# Shaping a minibinder against a Helicobacter formyltransferase

The target is phosphoribosylglycinamide formyltransferase 1 from Helicobacter, or possibly one domain of it.

Target sequence: MNIAFFCTGNGSFFKFIYHNKDLLERVDRILLFSDRNCGVIRDFKDLIPCEVFDSKDFEKDALEWLLKYEVEYVFLSCNRILKYELLEYFGEDNKKMFNTHPSLLPKYIGLSAIKDSFESHDKVYGATIHYVTKEVDCGGIVARCALKRSDSDLSDYTHRLFINQAVLYLDFVSKVSLGEDFKVLEGFNVNSSLGFTPSLTLDCKRIKFFNPLDSQLLIKENNE

Starting binder: MITEEERKEILKKLLKIREKHGDDMSEGYREELEEMIEKLENNEEITIQDWITIFSIMMYIILK

The two are predicted to dock like this:
Amino acid sequence: MNIAFFCTGNGSFFKFIYHNKDLLERVDRILLFSDRNCGVIRDFKDLIPCEVFDSKDFEKDALEWLLKYEVEYVFLSCNRILKYELLEYFGEDNKKMFNTHPSLLPKYIGLSAIKDSFESHDKVYGATIHYVTKEVDCGGIVARCALKRSDSDLSDYTHRLFINQAVLYLDFVSKVSLGEDFKVLEGFNVNSSLGFTPSLTLDCKRIKFFNPLDSQLLIKENNE
Amino acid sequence: MITEEERKEILKKLLKIREKHGDDMSEGYREELEEMIEKLENNEEITIQDWITIFSIMMYIILK
């Protein structure tokens, strides 16, 4: 199957997933697109099918391109709110568009989620994956990771969150590629929800950048 | 599931981190480091979350 990522920044989750693409055996092609010439687009333009659609008709143009490449699923890592043709085709009740959010939704909706959750001093924090609908951050939740909070500064907090969220998203993309059907998770229960829900199915020892026996790869990849 | 050989190699790496960086680590990472060392020394089962925690400690040291 073919899958696509919509990114609007440096694409840290995309880069992690792409670097682990050998774990995604049912994925034939990974495509990348944006509404702007951002860092991840510049990094990947010569490696994979990669395109910028920077007109008022962004969603229409992106949809035509995705259909040309027979893309089945779209994964978001972007700051743009989708409203039109792209959302209507993949999102809503079609359930072919997903986003990851750096909070345990419905808590901390919006762009300040990491800061707001850090400042709340909640004893449990994490990230979610949800269906994309017109209602921002309100689509049905299909996966989450939950972490016990330890005393740390924002940098350590964000680093731990990123690693767990990246693993969550990689595992989720793998499950989607295998044709798994996802039930919407109801509520959040701190006592039963620590770790990954649903459980990870990837072999964590094979994950590049997270294998404790192989410690070097992330140092040479620039974060911007 | 890790092998006995993998357990020994991971423990060796974590003990080296404690020796070289233990005084420089944030309290949160130091607590996790000690917890992982204890689990490895006591032959406790290493969960998927423990594996991710061990990697997070190693990346924290490398990026610091």

The site combines a largely polar helical stretch, from Asp156 to Asn164, with nearby Cys204 and Lys205 and loops bearing greasy residues such as Phe196, Leu200 and Phe209. Below, positions up to 64 are the binder's, and all higher ones are the target's.

Every structure and every effect on binding described here is computed, with none measured in a laboratory. Each variant is built from and compared with the best so far, called the working design. The starting binder, a three-helix protein, cannot be placed on the target with confidence.

## 1. Positions 52 and 55

What happens when isoleucine 52 goes to valine and phenylalanine 55 to isoleucine, both in the third helix? The result is a predicted gain, and this variant becomes the working design. The binder now has a credible pose, with Val52 resting on the target's Phe196 and Ile55 grazing Ile163 and Phe209. Smaller greasy side chains may let the helix settle closer, though neither substitution can be credited separately.

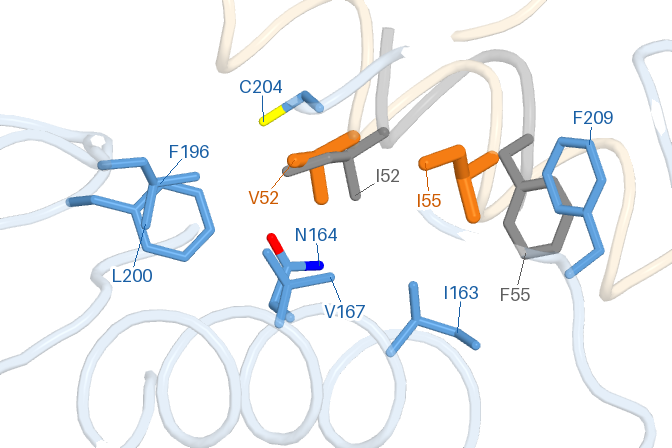
Isoleucine 52 to valine and phenylalanine 55 to isoleucine near Phe196, Ile163 and Phe209, with old side chains gray, new ones orange and target residues blue. In every panel, a dashed line is a polar contact in that particular model; the text goes by what most predictions agree on, which may be fewer bonds.

## 2. Positions 32 and 63

How does the design take glutamate 32 to aspartate, in the second helix, with leucine 63 to methionine, in the third? It makes a predicted gain, and both are kept. Asp32 forms the same salt bridge to Arg160 as the glutamate, and Met63 lies against His159 as the leucine does. Tyr60 meanwhile stops packing on Asp156, so the contacts do not explain the improvement.

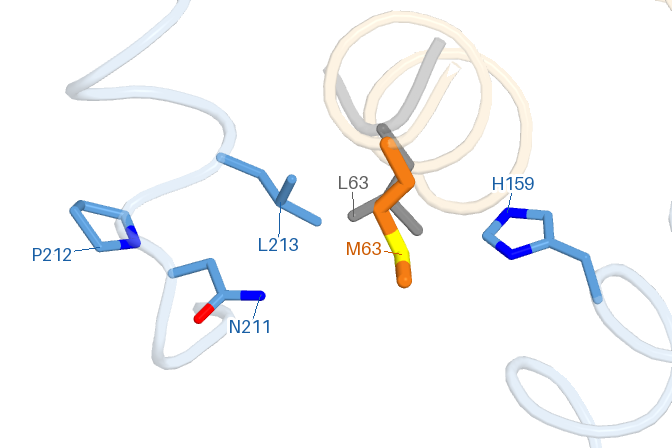
Leucine 63 to methionine near the target's His159 and Leu213.

## 3. Positions 62 and 64

What about isoleucine 62 to lysine and, in the tail, lysine 64 to histidine? A large predicted loss follows, and the pose becomes uncertain. In the working design Ile62 leans on Leu217, while Lys64 has no lasting partner. Losing a greasy contact could matter, but the histidine may share the blame.

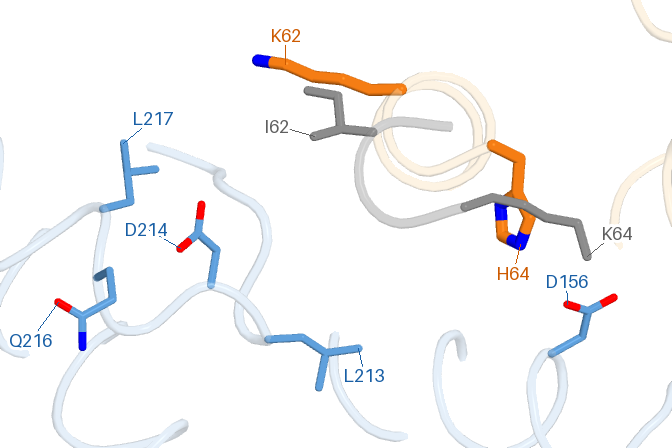
Isoleucine 62 to lysine and lysine 64 to histidine near Leu217 and Asp156.

## 4. Positions 49 and 60

Where do glutamine 49 to serine and tyrosine 60 to histidine, both in the third helix, lead? They lead to a large predicted loss, with no reliable placement. Gln49 normally lies on Phe196, and Tyr60 packs against His159 and hydrogen-bonds with it through the backbone. Both replacements are smaller and may cover too little of these rings.

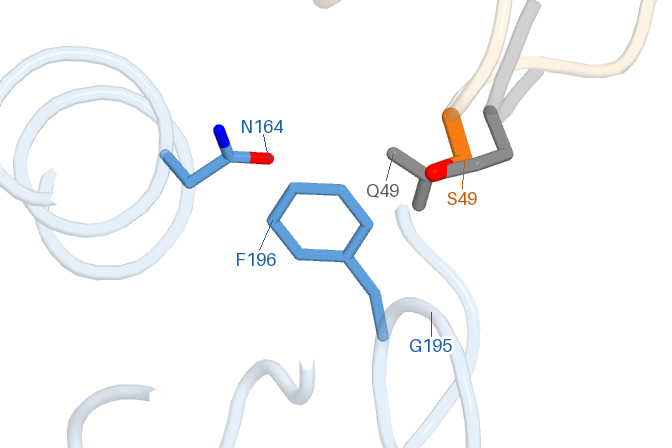
Glutamine 49 to serine near Gly195 and Phe196.

## 5. Positions 60 and 62

Suppose tyrosine 60 goes to tryptophan and isoleucine 62 to lysine? The predicted loss is large. Trp60 only brushes Asp156 and His159, without the tyrosine's hydrogen bond, and Lys62 lies on Phe210 where the isoleucine meets Leu217. The end of the helix appears to sit differently, and either substitution could be responsible.

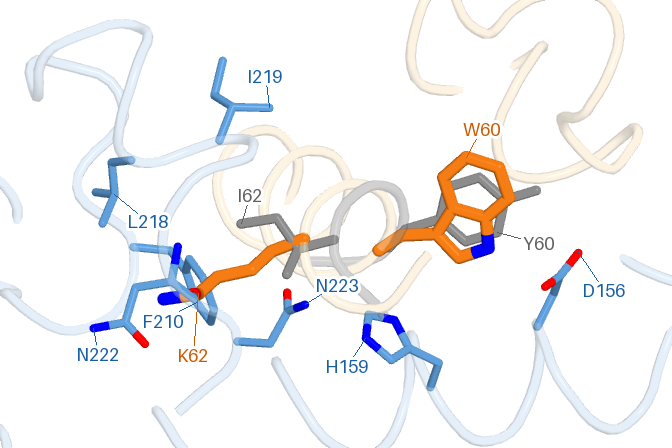
Tyrosine 60 to tryptophan and isoleucine 62 to lysine near Asp156, His159 and Phe210.

## 6. Positions 6, 20 and 32

What comes of glutamate 6 to methionine and lysine 20 to glutamine in the first helix, plus aspartate 32 to lysine? This variant suffers a large predicted loss and has no dependable pose. It gives up the salt bridges from Glu6 to Lys205 and from Asp32 to Arg160, along with Lys20's faint touch on Glu221. A lysine facing Arg160 would also bring like charges together, a plausible added cost.

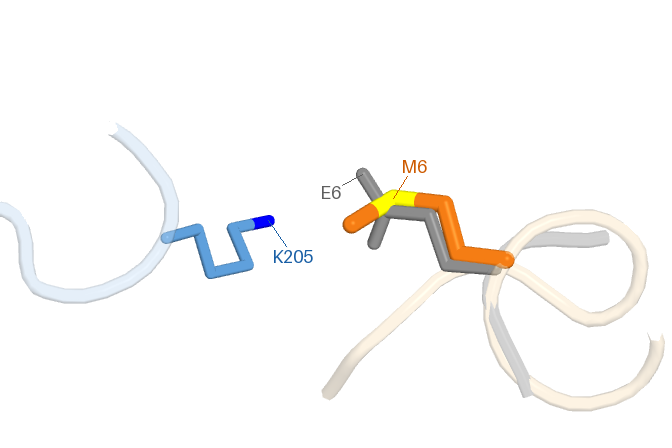
Glutamate 6 to methionine beside Lys205, with the variant laid onto the earlier design's pose.

## 7. Positions 58 and 64

How do methionine 58 to glutamine, in the third helix, and lysine 64 to histidine fare? They give a predicted loss. Met58 just reaches Leu217, whereas Gln58 packs against Phe209, and His64 now skims Asp156. Added contact need not help: a polar amide may be a poor neighbour for a phenyl ring, although the histidine is also a suspect.

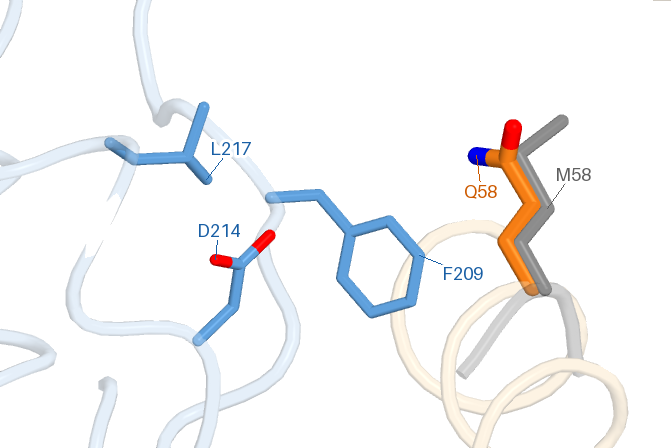
Methionine 58 to glutamine near Phe209 and Leu217.

## 8. Positions 58 and 62

And if methionine 58 to glutamine is paired with isoleucine 62 to lysine? That brings a large predicted loss. Both positions let go of Leu217 and find no stable partner, and the binder shifts, bringing Ile48 onto Cys204. Making both neighbours polar probably loosens this end of the helix from the greasy loop.

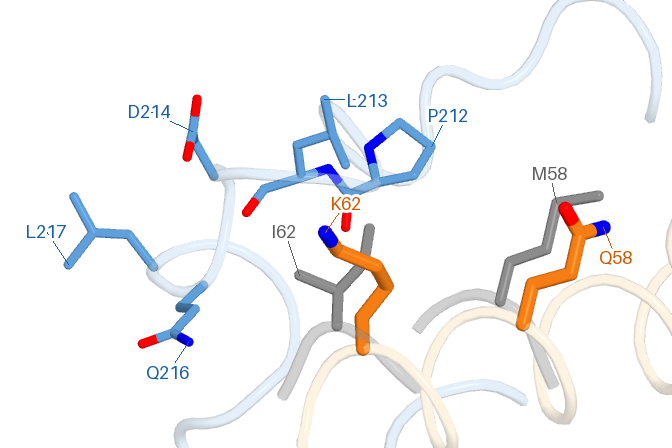
Methionine 58 to glutamine and isoleucine 62 to lysine near Leu213 and Leu217.

## 9. Positions 17 and 56

What is the effect of isoleucine 17 to phenylalanine, in the first helix, and serine 56 to asparagine, in the third? Predicted binding is essentially unchanged, so the working design stands. Position 17 holds no contact with the target in either form. Asn56 keeps the serine's contact with Ile163 and adds packing on Arg160 and a backbone hydrogen bond with His159, yet the variant gains nothing overall.

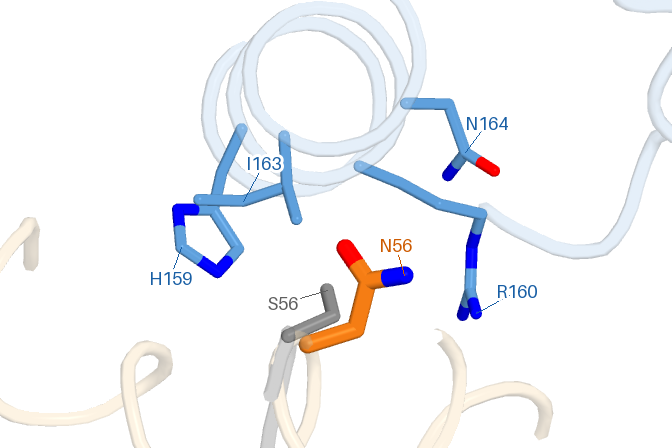
Serine 56 to asparagine near His159, Arg160 and Ile163.

## 10. Positions 16 and 20

What follows from lysine 16 to alanine and lysine 20 to valine, both in the first helix? The answer is a predicted loss, although Ile62 picks up Phe210. Both lysines graze Glu221, and Lys16 also reaches Asn222, while their short replacements hold on to nothing. Even loose positive charges near an acidic residue may contribute attraction.

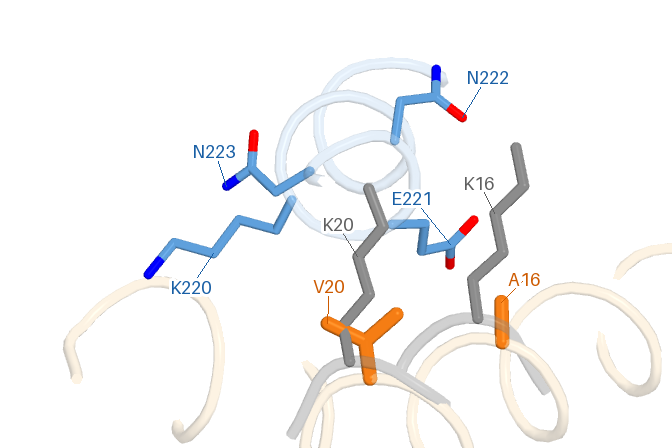
Lysine 16 to alanine and lysine 20 to valine near Glu221 and Asn222.

## 11. Positions 20 and 52

How does the binder respond to lysine 20 to asparagine with valine 52 to tryptophan? It shows a large predicted loss and can no longer be placed confidently. In the working design Val52 nestles against Val167 and Phe196, where a bulky indole may not fit. Lys20's light contact with Glu221 also goes, so crowding is only the likelier explanation.

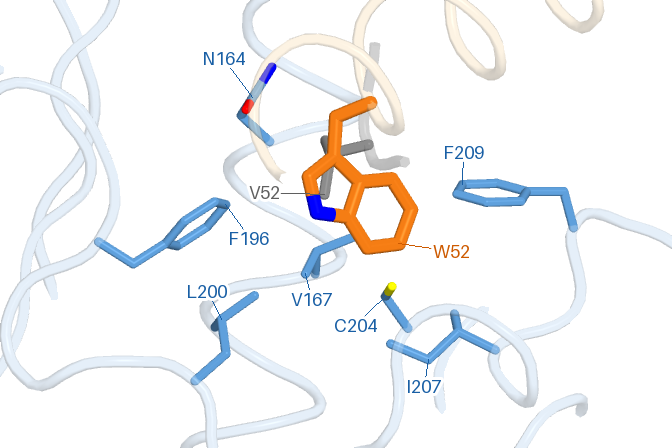
Valine 52 to tryptophan near Val167, Phe196 and Leu200.

## 12. Positions 29, 51 and 55

What do tyrosine 29 to histidine, tryptophan 51 to methionine and isoleucine 55 to glycine do together? They cause a large predicted loss, leaving the pose unresolved. Tyr29, in the second helix, covers His159 and Arg160 and hydrogen-bonds to the latter's backbone. In the third, Trp51 lies across Cys204 and Lys205 and bonds to the Cys204 backbone, while Ile55 meets Ile207 and Phe209. Much packing disappears at once, and glycine tends to weaken helices, so no single cause stands out.

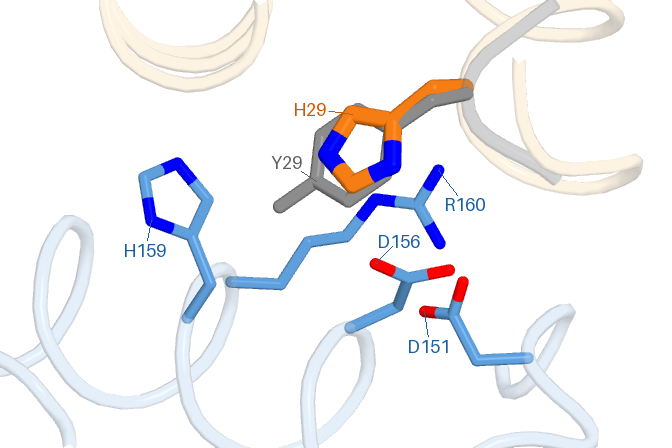
Tyrosine 29 to histidine near Asp156, His159 and Arg160.

## 13. Positions 1, 32 and 56

What of methionine 1 to leucine, at the start of the chain, with aspartate 32 to serine and serine 56 to alanine? Here there is a predicted gain, and the working design takes all three. Leu1 turns a passing touch on Lys205 into a backbone hydrogen bond. Ser32 holds Arg160 by a hydrogen bond in place of the salt bridge, and helix-friendly Ala56 stays on Ile163.

Elsewhere, Gly28 forms a backbone hydrogen bond with Arg160, Ile55 packs on Ile163 and Glu6 on Lys205. Together these suggest a closer fit that needs no acid at 32.

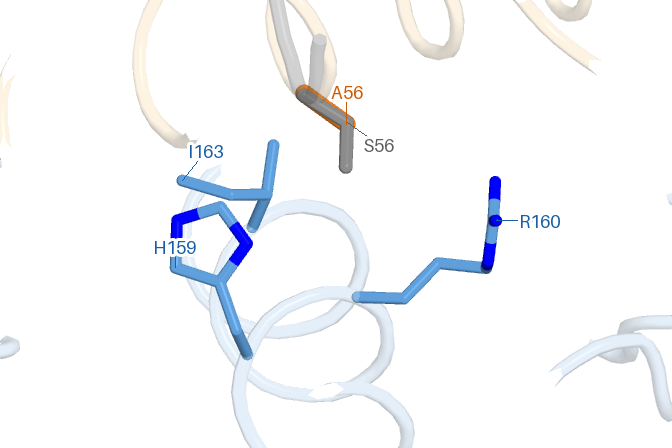
Serine 56 to alanine near His159, Arg160 and Ile163.

## 14. Positions 48 and 52

How do isoleucine 48 to tyrosine and valine 52 to arginine, a turn apart in the third helix, turn out? The variant takes a large predicted loss and lacks a trustworthy pose. Ile48 otherwise sits on Leu200, and Val52 among Asn164, Val167 and Phe196. This mostly greasy patch probably has little room for extra bulk, and burying a charge is costly.

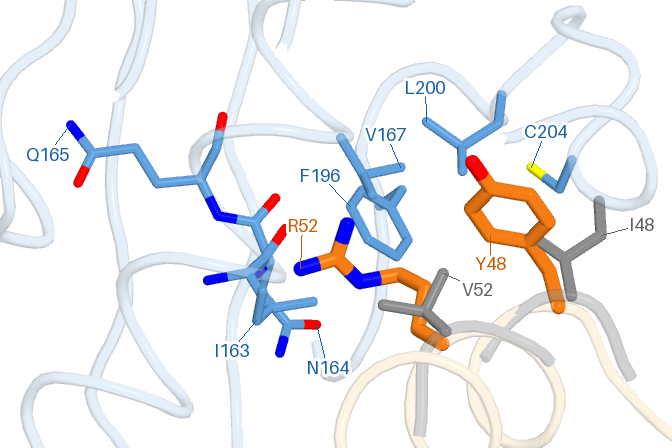
Isoleucine 48 to tyrosine and valine 52 to arginine near Phe196 and Leu200, with the variant laid onto the earlier design's pose.

## 15. Positions 55 and 60

What results from isoleucine 55 to lysine with tyrosine 60 to tryptophan? A predicted gain results, and both are carried forward. Tyr60 by now only skims Asp156 and His159, whereas Trp60 packs on both and hydrogen-bonds to Asp156. Lys55 keeps Phe209, presumably through its hydrocarbon stem, but gives up Ile163 and Ile207.

Ile48 gains Phe196 and Cys204, and Leu1 gains Cys204, while packing fades between Glu6 and Lys205, Val52 and Asn164, and Met58 and Phe209. The same tryptophan is part of the loss in variant 5, so its value apparently depends on its surroundings.

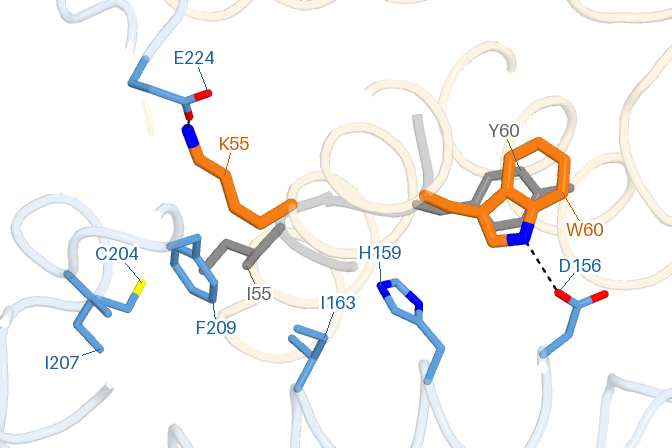
Isoleucine 55 to lysine and tyrosine 60 to tryptophan near Phe209, Asp156 and His159.

## 16. Positions 53 and 64

What if threonine 53, in the third helix, goes to aspartate and lysine 64 to histidine? The outcome is a large predicted loss. Thr53 lightly touches Arg160, but Asp53 forms no salt bridge or other lasting contact, and His64 merely grazes Asp156. Tyr29 and Ser32 lose their hydrogen bonds to Arg160, and Ile48 leaves Phe196. The acid may disturb the arrangement around the arginine, although His64 appears only in losing variants.

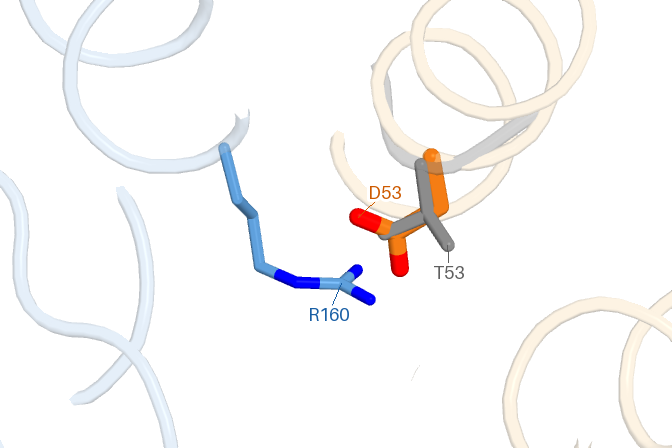
Threonine 53 to aspartate beside Arg160.

## 17. Positions 48 and 62

Where do isoleucine 48 to valine and isoleucine 62 to lysine leave the design? Predicted binding stays about level, and neither is adopted. Val48 retains Leu200 and Cys204 but misses Phe196, and position 62 trades packing on Phe210 for a slight touch on Asn211. Trp60 comes off His159, perhaps offset by Ser26 packing on Ser152 and Asp156 and a backbone hydrogen bond between Met59 and Asn211. Lys62 is thus tolerable in this setting, despite featuring in earlier large losses.

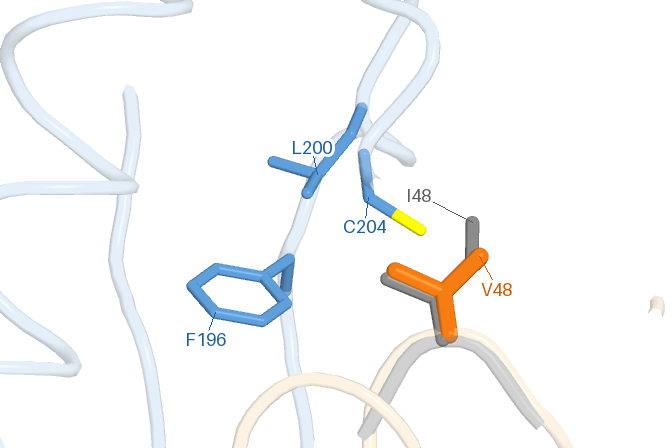
Isoleucine 48 to valine near Phe196, Leu200 and Cys204.

## What this target wants

The best design is variant 15, with a confidently modelled interface and a large predicted gain over the start. It carries Leu1, Ser32, Val52, Lys55, Ala56, Trp60 and Met63.

Final binder: LITEEERKEILKKLLKIREKHGDDMSEGYRESLEEMIEKLENNEEITIQDWVTIKAIMMWIIMK

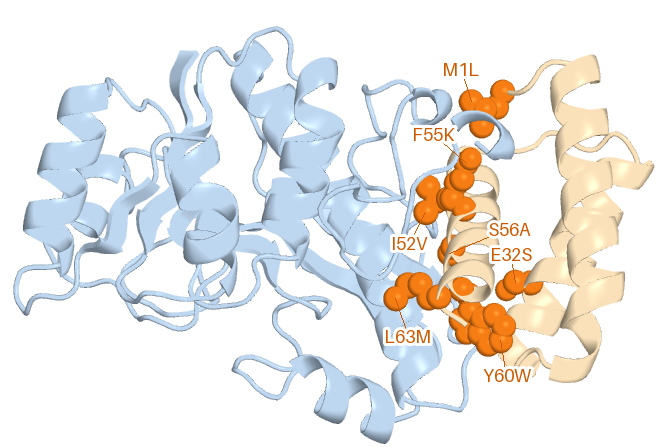
The whole final complex, with the target pale blue, the binder pale orange and side chains that differ from the start as orange spheres.

Since substitutions always come in groups, the preferences at single positions are inferences. The predictions favor a third helix with compact hydrophobic residues at 48 and 52 against the target's Phe196 and Leu200, and a small one at 56 against Ile163. Met59, Ile62 and Met63 extend the greasy face across Phe209, Phe210 and Leu217, while a lysine can serve at 55.

They also favor aromatic residues that both pack and hydrogen-bond: Tyr29 at Arg160, Trp51 at Cys204 and Trp60 at Asp156. Polar support comes from Ser26 at Asp156, Gly28 and Ser32 at Arg160, and Glu6 and the Leu1 backbone at Lys205.

The models argue against large or charged residues at 52, a positive charge at 32, an acid at 53, glutamine at 58 and histidine at 64. They also discourage removing the lysines at 16 and 20 or shrinking the interface aromatics at 29, 51 and 60.